# Antibody Fv variants against the bacterial ATP synthase epsilon chain

The target was the epsilon chain of bacterial ATP synthase, a small subunit of the enzyme's central stalk. The site lay mostly on beta strands and their adjoining loops, and mixed hydrophobic side chains with polar and charged ones.

Target sequence: MAEMTVDVISPEKPLYSGKATAVTARAWDGELGIKPGHAPMLTRLGTGEVRIQSGGETMRFAVQSGFLEVADNHVVILSEKAVAVEEAQWVKAADIEAVIKQLAETTDVARREELEQTLSWMRACEKLQAHVKK

Starting Fv: VH: QVQLVQSGAEVKKPGSSVKVSCKASGGNFNSFTINWVRQAPGQGLEWMGGIIPLYDWTNYAQKFQGRVTITADKSTSTAYMELSSLRSEDTAVYYCARDPRLTQKYRFAMDVWGQGTTVTVSS VL: QSVLTQPPSASGTPGQRVTISCSGSSSKIGLTGINWYQQLPGTAPKLLIYDNNKRPSGVPDRFSGSKSGTSASLAISGLQSEDEADYYCAALDISSLEFVFGGGIKLTVL

Co-folded model of the target and the binder:
Amino acid sequence: MAEMTVDVISPEKPLYSGKATAVTARAWDGELGIKPGHAPMLTRLGTGEVRIQSGGETMRFAVQSGFLEVADNHVVILSEKAVAVEEAQWVKAADIEAVIKQLAETTDVARREELEQTLSWMRACEKLQAHVKK
Amino acid sequence: QVQLVQSGAEVKKPGSSVKVSCKASGGNFNSFTINWVRQAPGQGLEWMGGIIPLYDWTNYAQKFQGRVTITADKSTSTAYMELSSLRSEDTAVYYCARDPRLTQKYRFAMDVWGQGTTVTVSS
Amino acid sequence: QSVLTQPPSASGTPGQRVTISCSGSSSKIGLTGINWYQQLPGTAPKLLIYDNNKRPSGVPDRFSGSKSGTSASLAISGLQSEDEADYYCAALDISSLEFVFGGGIKLTVL
């Protein structure tokens, strides 16, 4: 099967650098899938899961914000906040409920935006946990 | 092997506009980011904006939003920067510089620079 | 509002080692690497270091870069008179895809 090269870049270290047959990511306006031969594209990332398929395996990451570019079978994901499933901290339902409660009590626009980003990140991490059995 | 050659020096009056060109030779112009960076006399480097010709995607520094327009002509491999409503503090040397981006060595860095274009705004 | 901060000047004597610093205001600056540019008097800037510590072809190995946390350094060993120039650190800000320059540092060789 044809392959792409993929780099997932985070503030402290590259989270992935290697080959892939498919990449799924969360763009600002929805989910997208990238396979070899994909047309050139640059898009802003939202908060969600990135999946990289390689050698019959799927690597999973949570990412929040940043950019994805694909051209010439190269995919580069630049993310301000990212974690691999193996390194993700468990998110408890109570933690999510606490942020929801804070959001309901907050009226300042900037503070509400921060809480919404935190909640989105926690939900992305929660989805990653569904692929790691306790 | 990539070269960027800019248009010549300009003398302008306040309130007018200037349009500086930056012609690329070598490489794949469409997949570069072409950045514009200015430097006032005795001052540091200041990023103004850039364009990715492949996507016709432009990005401007907030300070210049509304006064700067960056375009590209893919058929001639030439980028343009137009700055309007000129003031005396816009007197500077204006550079174009490329970022080769994806998979290129030196990605996310300005590895090739034009020679600079001096713009003087005087009353 | 400055994202990258440099001291305004530094000096050294021929043959010595000098270190030039650059400090970022947050961890998201320099995600794609800190770059260094050398600008000789009357000339365009030249890429000196990319991706924190990598040298382009043609840059002597007496120039070296490093990054630790939000701080970056350019070291010049065997200082020569032709190294007298302005030095800028820079990075791509991924939140906006804007380049950010430090204020520059004037290196004088005494």
């Amino acid at each position: 099967m044809a392959e792409m090269t993929v780099d997932v870049i985070s503030p402290e270290k590259p989270l992935y650098s290697g080959k892939a047959t498919a990449v799924t990511a969360r763009a600002w306006d929805g989910e997208l899938g990238i396979k070899p031969g994909h047309a050139p594209m640059l898009t802003r990332l939202g908060t969600g899961e990135v999946r990289i398929q390689s050698g019959g395996e799927t690597m999973r990451f949570a990412v929040q914000s940043g950019f994805l570019e694909v051209a010439d079978n190269h995919v580069v994901i630049l993310s301000e906040k990212a974690v691999a499933v193996e390194e993700a901290q468990w998110v408890k339902a109570a933690d999510i409920e606490a942020v929801i409660k804070q959001l309901a009590e907050t009226t300042d626009v900037a503070r509400r935006e921060e809480l919404e980003q935190t909640l989105s990140w926690m939900r992305a991490c929660e989805k990653l946990q569904a692929h790691v059995k306790k | 092997q990539v070269q960027l050659v800019q248009s010549g020096a300009e003398v302008k009056k306040p309130g007018s506009s200037v349009k500086v060109s930056c012609k690329a030779s070598g490489g794949n112009f469409n997949s570069f980011t072409i950045n514009w960076v200015r430097q006032a006399p005795g001052q540091g480097l200041e990023w103004m904006g850039g364009i990715i010709p492949l996507y016709d995607w432009t990005n401007y520094a907030q300070k210049f939003q509304g006064r700067v327009t960056i375009t590209a002509d893919k058929s001639t491999s030439t980028a343009y920067m137009e700055l309007s409503s000129l003031r005396s503090e816009d007197t500077a040397v204006y550079y174009c510089a490329r970022d080769p981006r994806l998979t290129q060595k030196y990605r996310f860095a300005m590895d090739v620079w034009g020679q600079g274009t001096t713009v003087t705004v005087s009353s | 509002q400055s994202v990258l901060t440099q001291p305004p000047s530094a000096s050294g004597t021929p043959g010595q080692r000098v270190t030039i610093s650059c400090s970022g205001s947050s961890s998201k600056i320099g995600l794609t690497g800190i770059n260094w540019y050398q600008q000789l008097p009357g000339t365009a800037p030249k890429l000196l270091i990319y991706d924190n510590n990598k040298r382009p072809s043609g840059v002597p190995d007496r120039f070296s870069g490093s990054k630790s946390g939000t701080s970056a350094s350019l070291a010049i060993s065997g200082l020569q008179s032709e190294d007298e120039a302005d030095y800028y650190c820079a990075a791509l800000d991924i939140s906006s895809l804007e380049f950010v320059f430090g204020g520059g540092i004037k290196l004088t060789v005494l």

All structures and binding outcomes here were computational estimates, not measurements. Numbering runs sequentially along each chain rather than by an antibody scheme, and binder residues are marked VH or VL.

## VL Leu97→Phe

VL Leu97→Phe, in CDR-L3, came out far behind the starting design in the prediction. The leucine had rested against target Phe67, whereas the mutant could not be placed reliably on the target. Two aromatic rings can pair well, but here the larger, more rigid side chain probably did not fit.

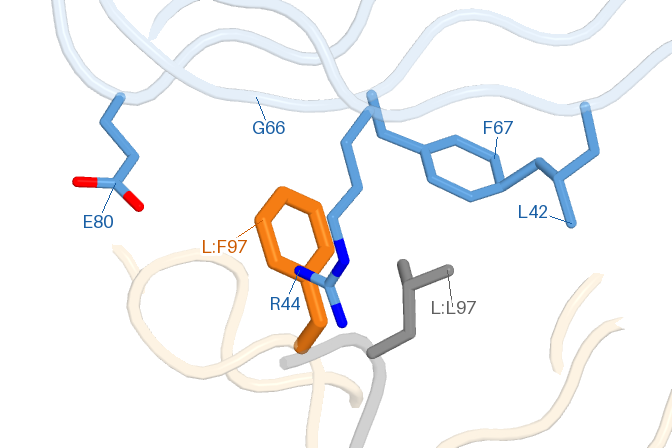
VL Leu97→Phe near target Leu42, Arg44 and Phe67, with the old side chain gray, the new one orange and target residues blue. In every panel, a dashed line is a polar contact in that particular model; a bond that most other predictions lack is treated as absent in the text.

## VL Ser27→Glu

The predicted effect of VL Ser27→Glu, again made in the starting design, was strongly negative. This CDR-L1 serine had no consistent contact with the target, yet glutamate left the binding arrangement uncertain. Extra negative charge may have been unwelcome near an acidic part of the site, but the contacts did not establish a cause.

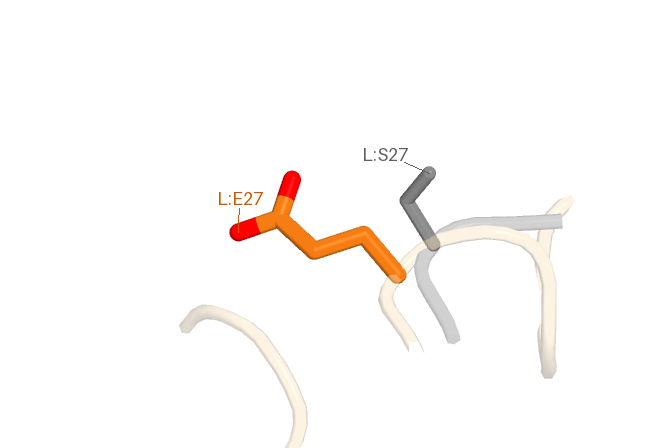
VL Ser27→Glu, with the old binder overlaid on the new pose and no target residue close enough to draw.

## VL Glu98→Ser

VL Glu98→Ser came out ahead of the start in the prediction and became the best design so far. Neither residue at this CDR-L3 position engaged the target steadily. Elsewhere, VH Thr103 gained packing against target Glu69, while VH Arg107 lost its salt bridge to target Asp7. Removing a negative charge might have suited the site's acidic residues, though any such benefit was indirect.

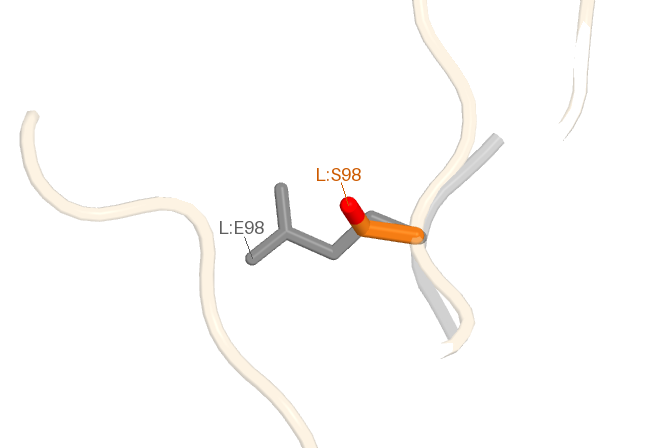
VL Glu98→Ser, with no target residue near enough to show.

## VH Trp57→Thr

Added to the design carrying VL Ser98, VH Trp57→Thr had a negative predicted effect. The CDR-H2 tryptophan had covered target Leu42 and Phe67, and threonine kept no regular contact, presumably being too short to reach that hydrophobic patch.

Other contacts shifted too. VH Tyr55 and VH Thr103 stopped packing against target Glu69, VH Thr103 met target Asp72, and a backbone hydrogen bond to target His74 passed from VH Thr103 to VH Leu102. The salt bridge from VH Arg107 to target Asp7 returned but apparently could not compensate.

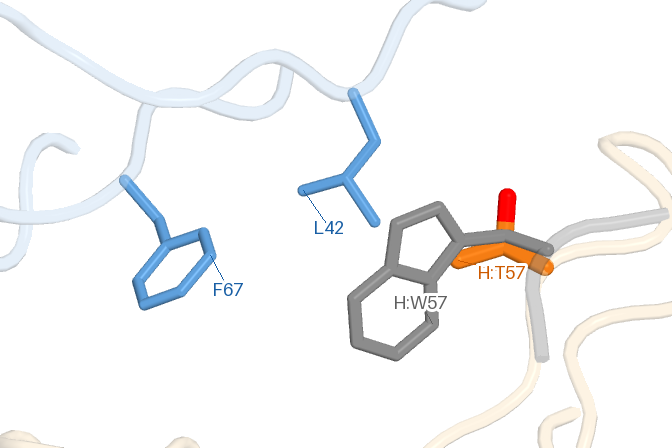
VH Trp57→Thr beside target Leu42 and Phe67.

## VH Leu54→Tyr

The VH Leu54→Tyr mutant fell behind the best design so far in the prediction. Both side chains lay against target Pro40 from CDR-H2, so the bulkier ring found no new partner. The unchanged contacts left the decline unexplained.

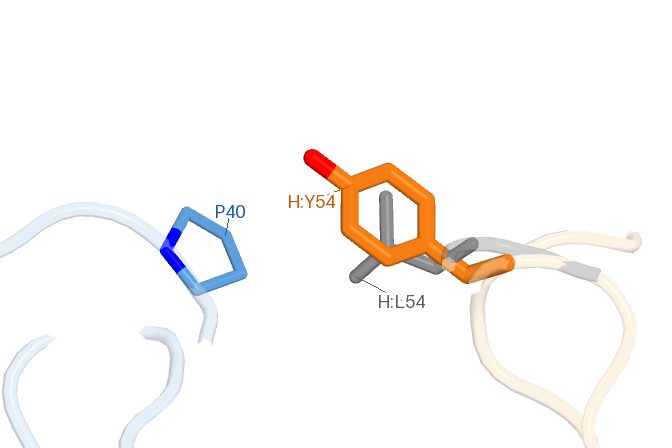
VH Leu54→Tyr next to target Pro40.

## VH Tyr55→Lys

VH Tyr55→Lys had a large negative effect in the prediction. This CDR-H2 tyrosine had packed against target Pro40, Met41, Leu42 and Glu69, while hydrogen bonding to Glu69 and the Met41 backbone. With lysine, no dependable complex emerged. Lysine could in principle pair with a glutamate, but its flexible chain was probably a poor substitute for a broad ring with a fixed hydroxyl.

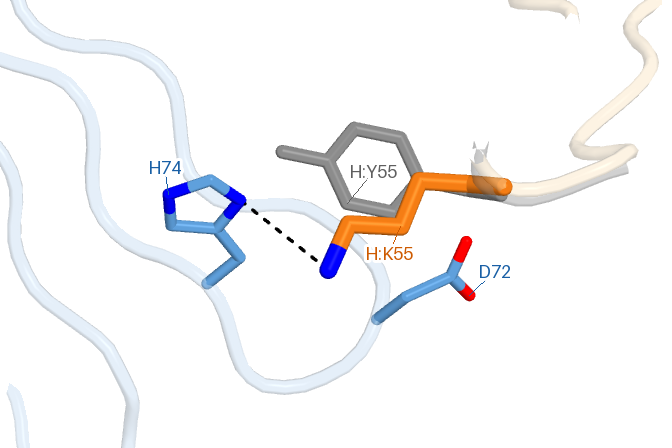
VH Tyr55→Lys with target Asp72 and His74, the old binder superimposed on the new pose.

## VH Pro100→Asp

For VH Pro100→Asp the predicted effect was positive, and the change was carried forward with VL Ser98. This CDR-H3 position had no stable target contact before or after. VH Leu102 gained packing with target Asp72, as did VL Leu31 with target Ile9 and Ser10. Meanwhile, VH Leu102 and VH Thr103 lost contact with target Glu69, and VH Tyr55 lost its hydrogen bond to the target Met41 backbone. Proline restricts the backbone, so replacing it may have let the loop settle differently.

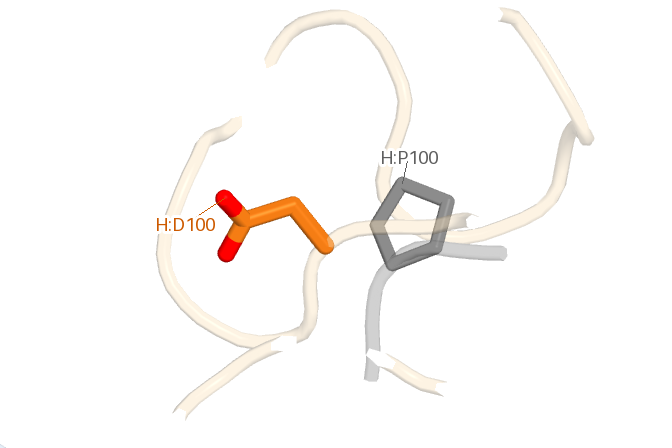
VH Pro100→Asp, with no target residue within drawing range.

## VH Trp57→Val

The prediction put VH Trp57→Val far behind the best design so far. Tryptophan had leaned on target Leu42, and the valine mutant had no well-defined placement. Taken with the threonine result, this suggested that the position needed the indole's reach and surface area, which a small side chain lacked even when hydrophobic.

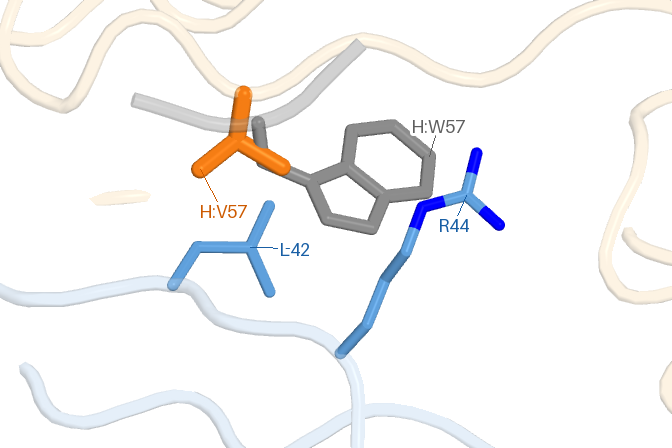
VH Trp57→Val with target Leu42 and Arg44, the old binder overlaid on the new pose.

## VL Ile94→Val

VL Ile94→Val had a strongly negative predicted effect. The CDR-L3 isoleucine had nestled against target Leu78, Ser79 and Glu80, but with valine the Fv's position on the target became doubtful. Valine is only one carbon smaller, which hinted that the packing depended on isoleucine's full length.

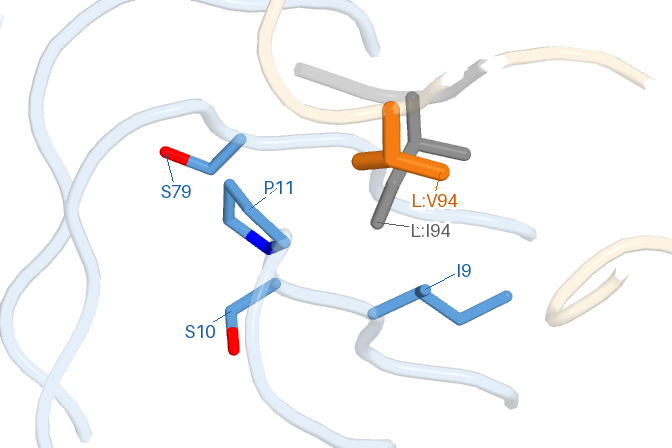
VL Ile94→Val with target Ile9, Ser10, Pro11 and Ser79, the old binder aligned to the new pose.

## VL Ile29→Ser

VL Ile29→Ser came out ahead in the prediction, joining VL Ser98 and VH Asp100 in the best design so far. Neither side chain at this CDR-L1 position held a steady target contact. VH Arg107 regained its salt bridge to target Asp7, and VL Ile94 reached target Pro11. In exchange, VH Leu102 left target Asp72, and VL Leu31 left target Ile9 and Ser10. The small polar residue may have reshaped CDR-L1 and adjusted how the Fv sat.

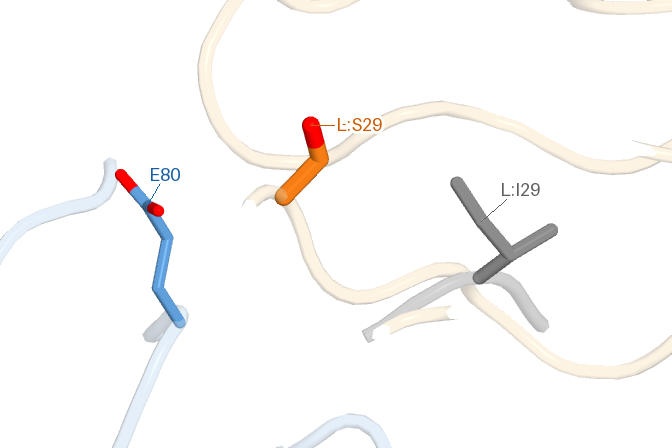
VL Ile29→Ser with target Glu80, the old binder superimposed on the new pose.

## VL Ser95→Gly

The predicted effect of VL Ser95→Gly was about neutral, and serine stayed. Both residues made a backbone hydrogen bond from CDR-L3 to target Arg44, which probably explained why the side chain was dispensable. The mutant also brought VL Asp93 near the like charge of target Glu80, without a clear net cost.

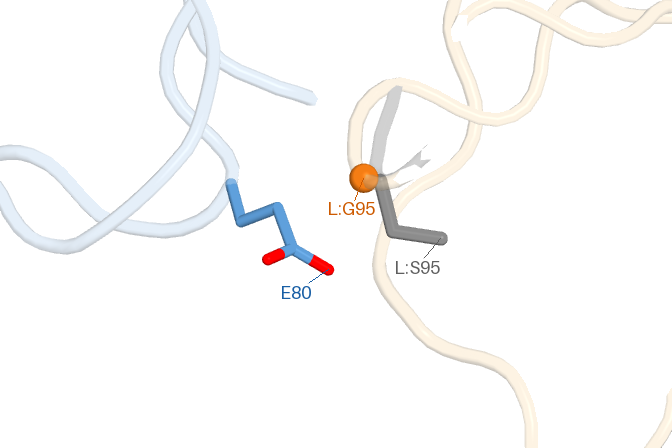
VL Ser95→Gly shown with target Glu80.

## VL Ile94→Leu

VL Ile94→Leu landed far behind the best design so far in the prediction. Isoleucine had touched target Pro11, Leu78, Ser79 and Glu80, while leucine retained only Pro11. The two are equal in size and similarly hydrophobic, so the position of the branch likely mattered.

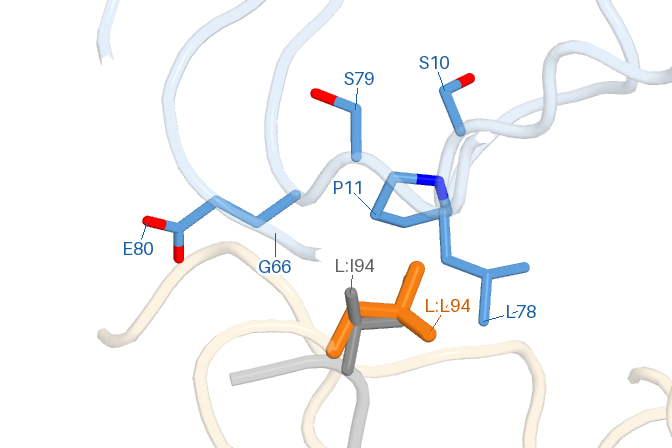
VL Ile94→Leu among target Pro11, Leu78, Ser79 and Glu80.

## VL Ile94→Asn

With VL Ile94→Asn, the predicted effect was sharply negative. The isoleucine's packing across target Pro11 and Leu78 to Glu80 gave way to a complex too uncertain to interpret. A polar amide presumably matched neither the shape nor the hydrophobicity of isoleucine.

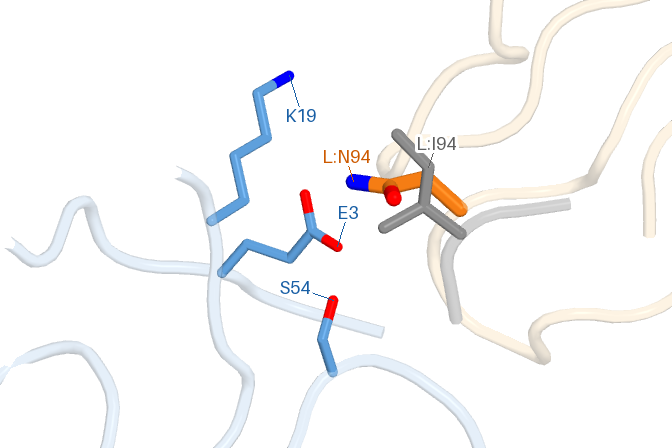
VL Ile94→Asn with target Glu3, Lys19 and Ser54, the old binder overlaid on the new pose.

## VH Tyr55→Ile

VH Tyr55→Ile came out behind the best design so far in the prediction. Isoleucine preserved the packing against target Pro40, Met41 and Leu42, but lost both the packing and the hydrogen bond with target Glu69. It seemed to fill only tyrosine's hydrophobic role, consistent with a milder setback than lysine caused in an earlier background.

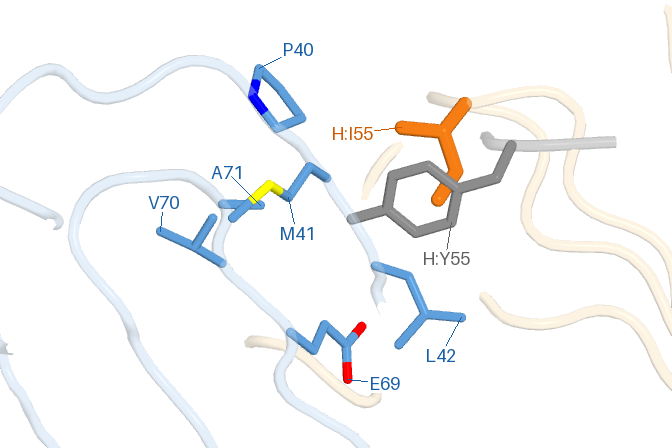
VH Tyr55→Ile beside target Pro40, Met41, Leu42 and Glu69.

## VL Glu98→Ser + VH Pro100→Asp + VL Ile29→Ser

The best design overall combined these three changes. It came out far ahead of the start in the prediction, with a confidently modelled interface.

Final Fv: VH: QVQLVQSGAEVKKPGSSVKVSCKASGGNFNSFTINWVRQAPGQGLEWMGGIIPLYDWTNYAQKFQGRVTITADKSTSTAYMELSSLRSEDTAVYYCARDDRLTQKYRFAMDVWGQGTTVTVSS VL: QSVLTQPPSASGTPGQRVTISCSGSSSKSGLTGINWYQQLPGTAPKLLIYDNNKRPSGVPDRFSGSKSGTSASLAISGLQSEDEADYYCAALDISSLSFVFGGGIKLTVL

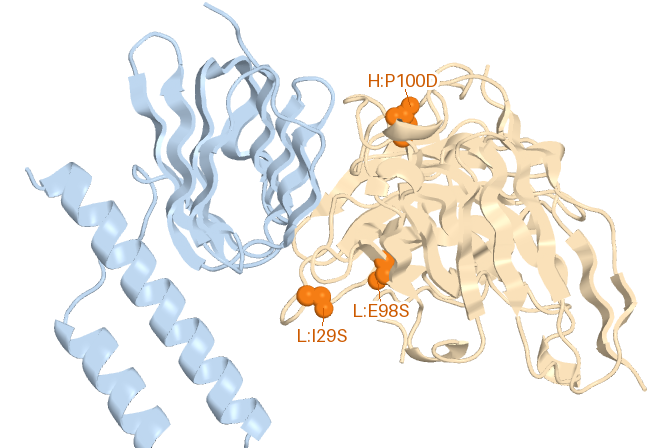
The final complex, with the target pale blue, the binder pale orange and side chains that differ from the start as orange spheres.

## What this target wanted from a binder

The predictions favored closely fitted hydrophobic packing: isoleucine at VL 94 against target Pro11 and Leu78 to Glu80, leucine at VL 97 on target Phe67, and a large tryptophan at VH 57 over target Leu42 and Phe67. At VH 55 they favored tyrosine, which both covered target Pro40 to Leu42 and hydrogen bonded to target Glu69.

CDR-H3 completed the modelled interface, although its contact residues were never varied. VH Arg101 and VH Arg107 formed salt bridges with target Glu69 and Asp7 respectively, and VH Gln104 hydrogen bonded to that same aspartate. VH Leu102 lay against target Glu69 and Ala71, and VH Phe108 against target Ile9 and Leu78.

The predicted gains came from loop positions without steady target contacts: serine at VL 29 and VL 98, and aspartate at VH 100. Such positions were not automatically safe, as glutamate at VL 27 showed. The predictions also argued against shrinking VH Trp57, swapping VH Tyr55 for a nonaromatic residue, putting aromatic rings in place of VH Leu54 or VL Leu97, and replacing VL Ile94 even with its closest chemical relatives.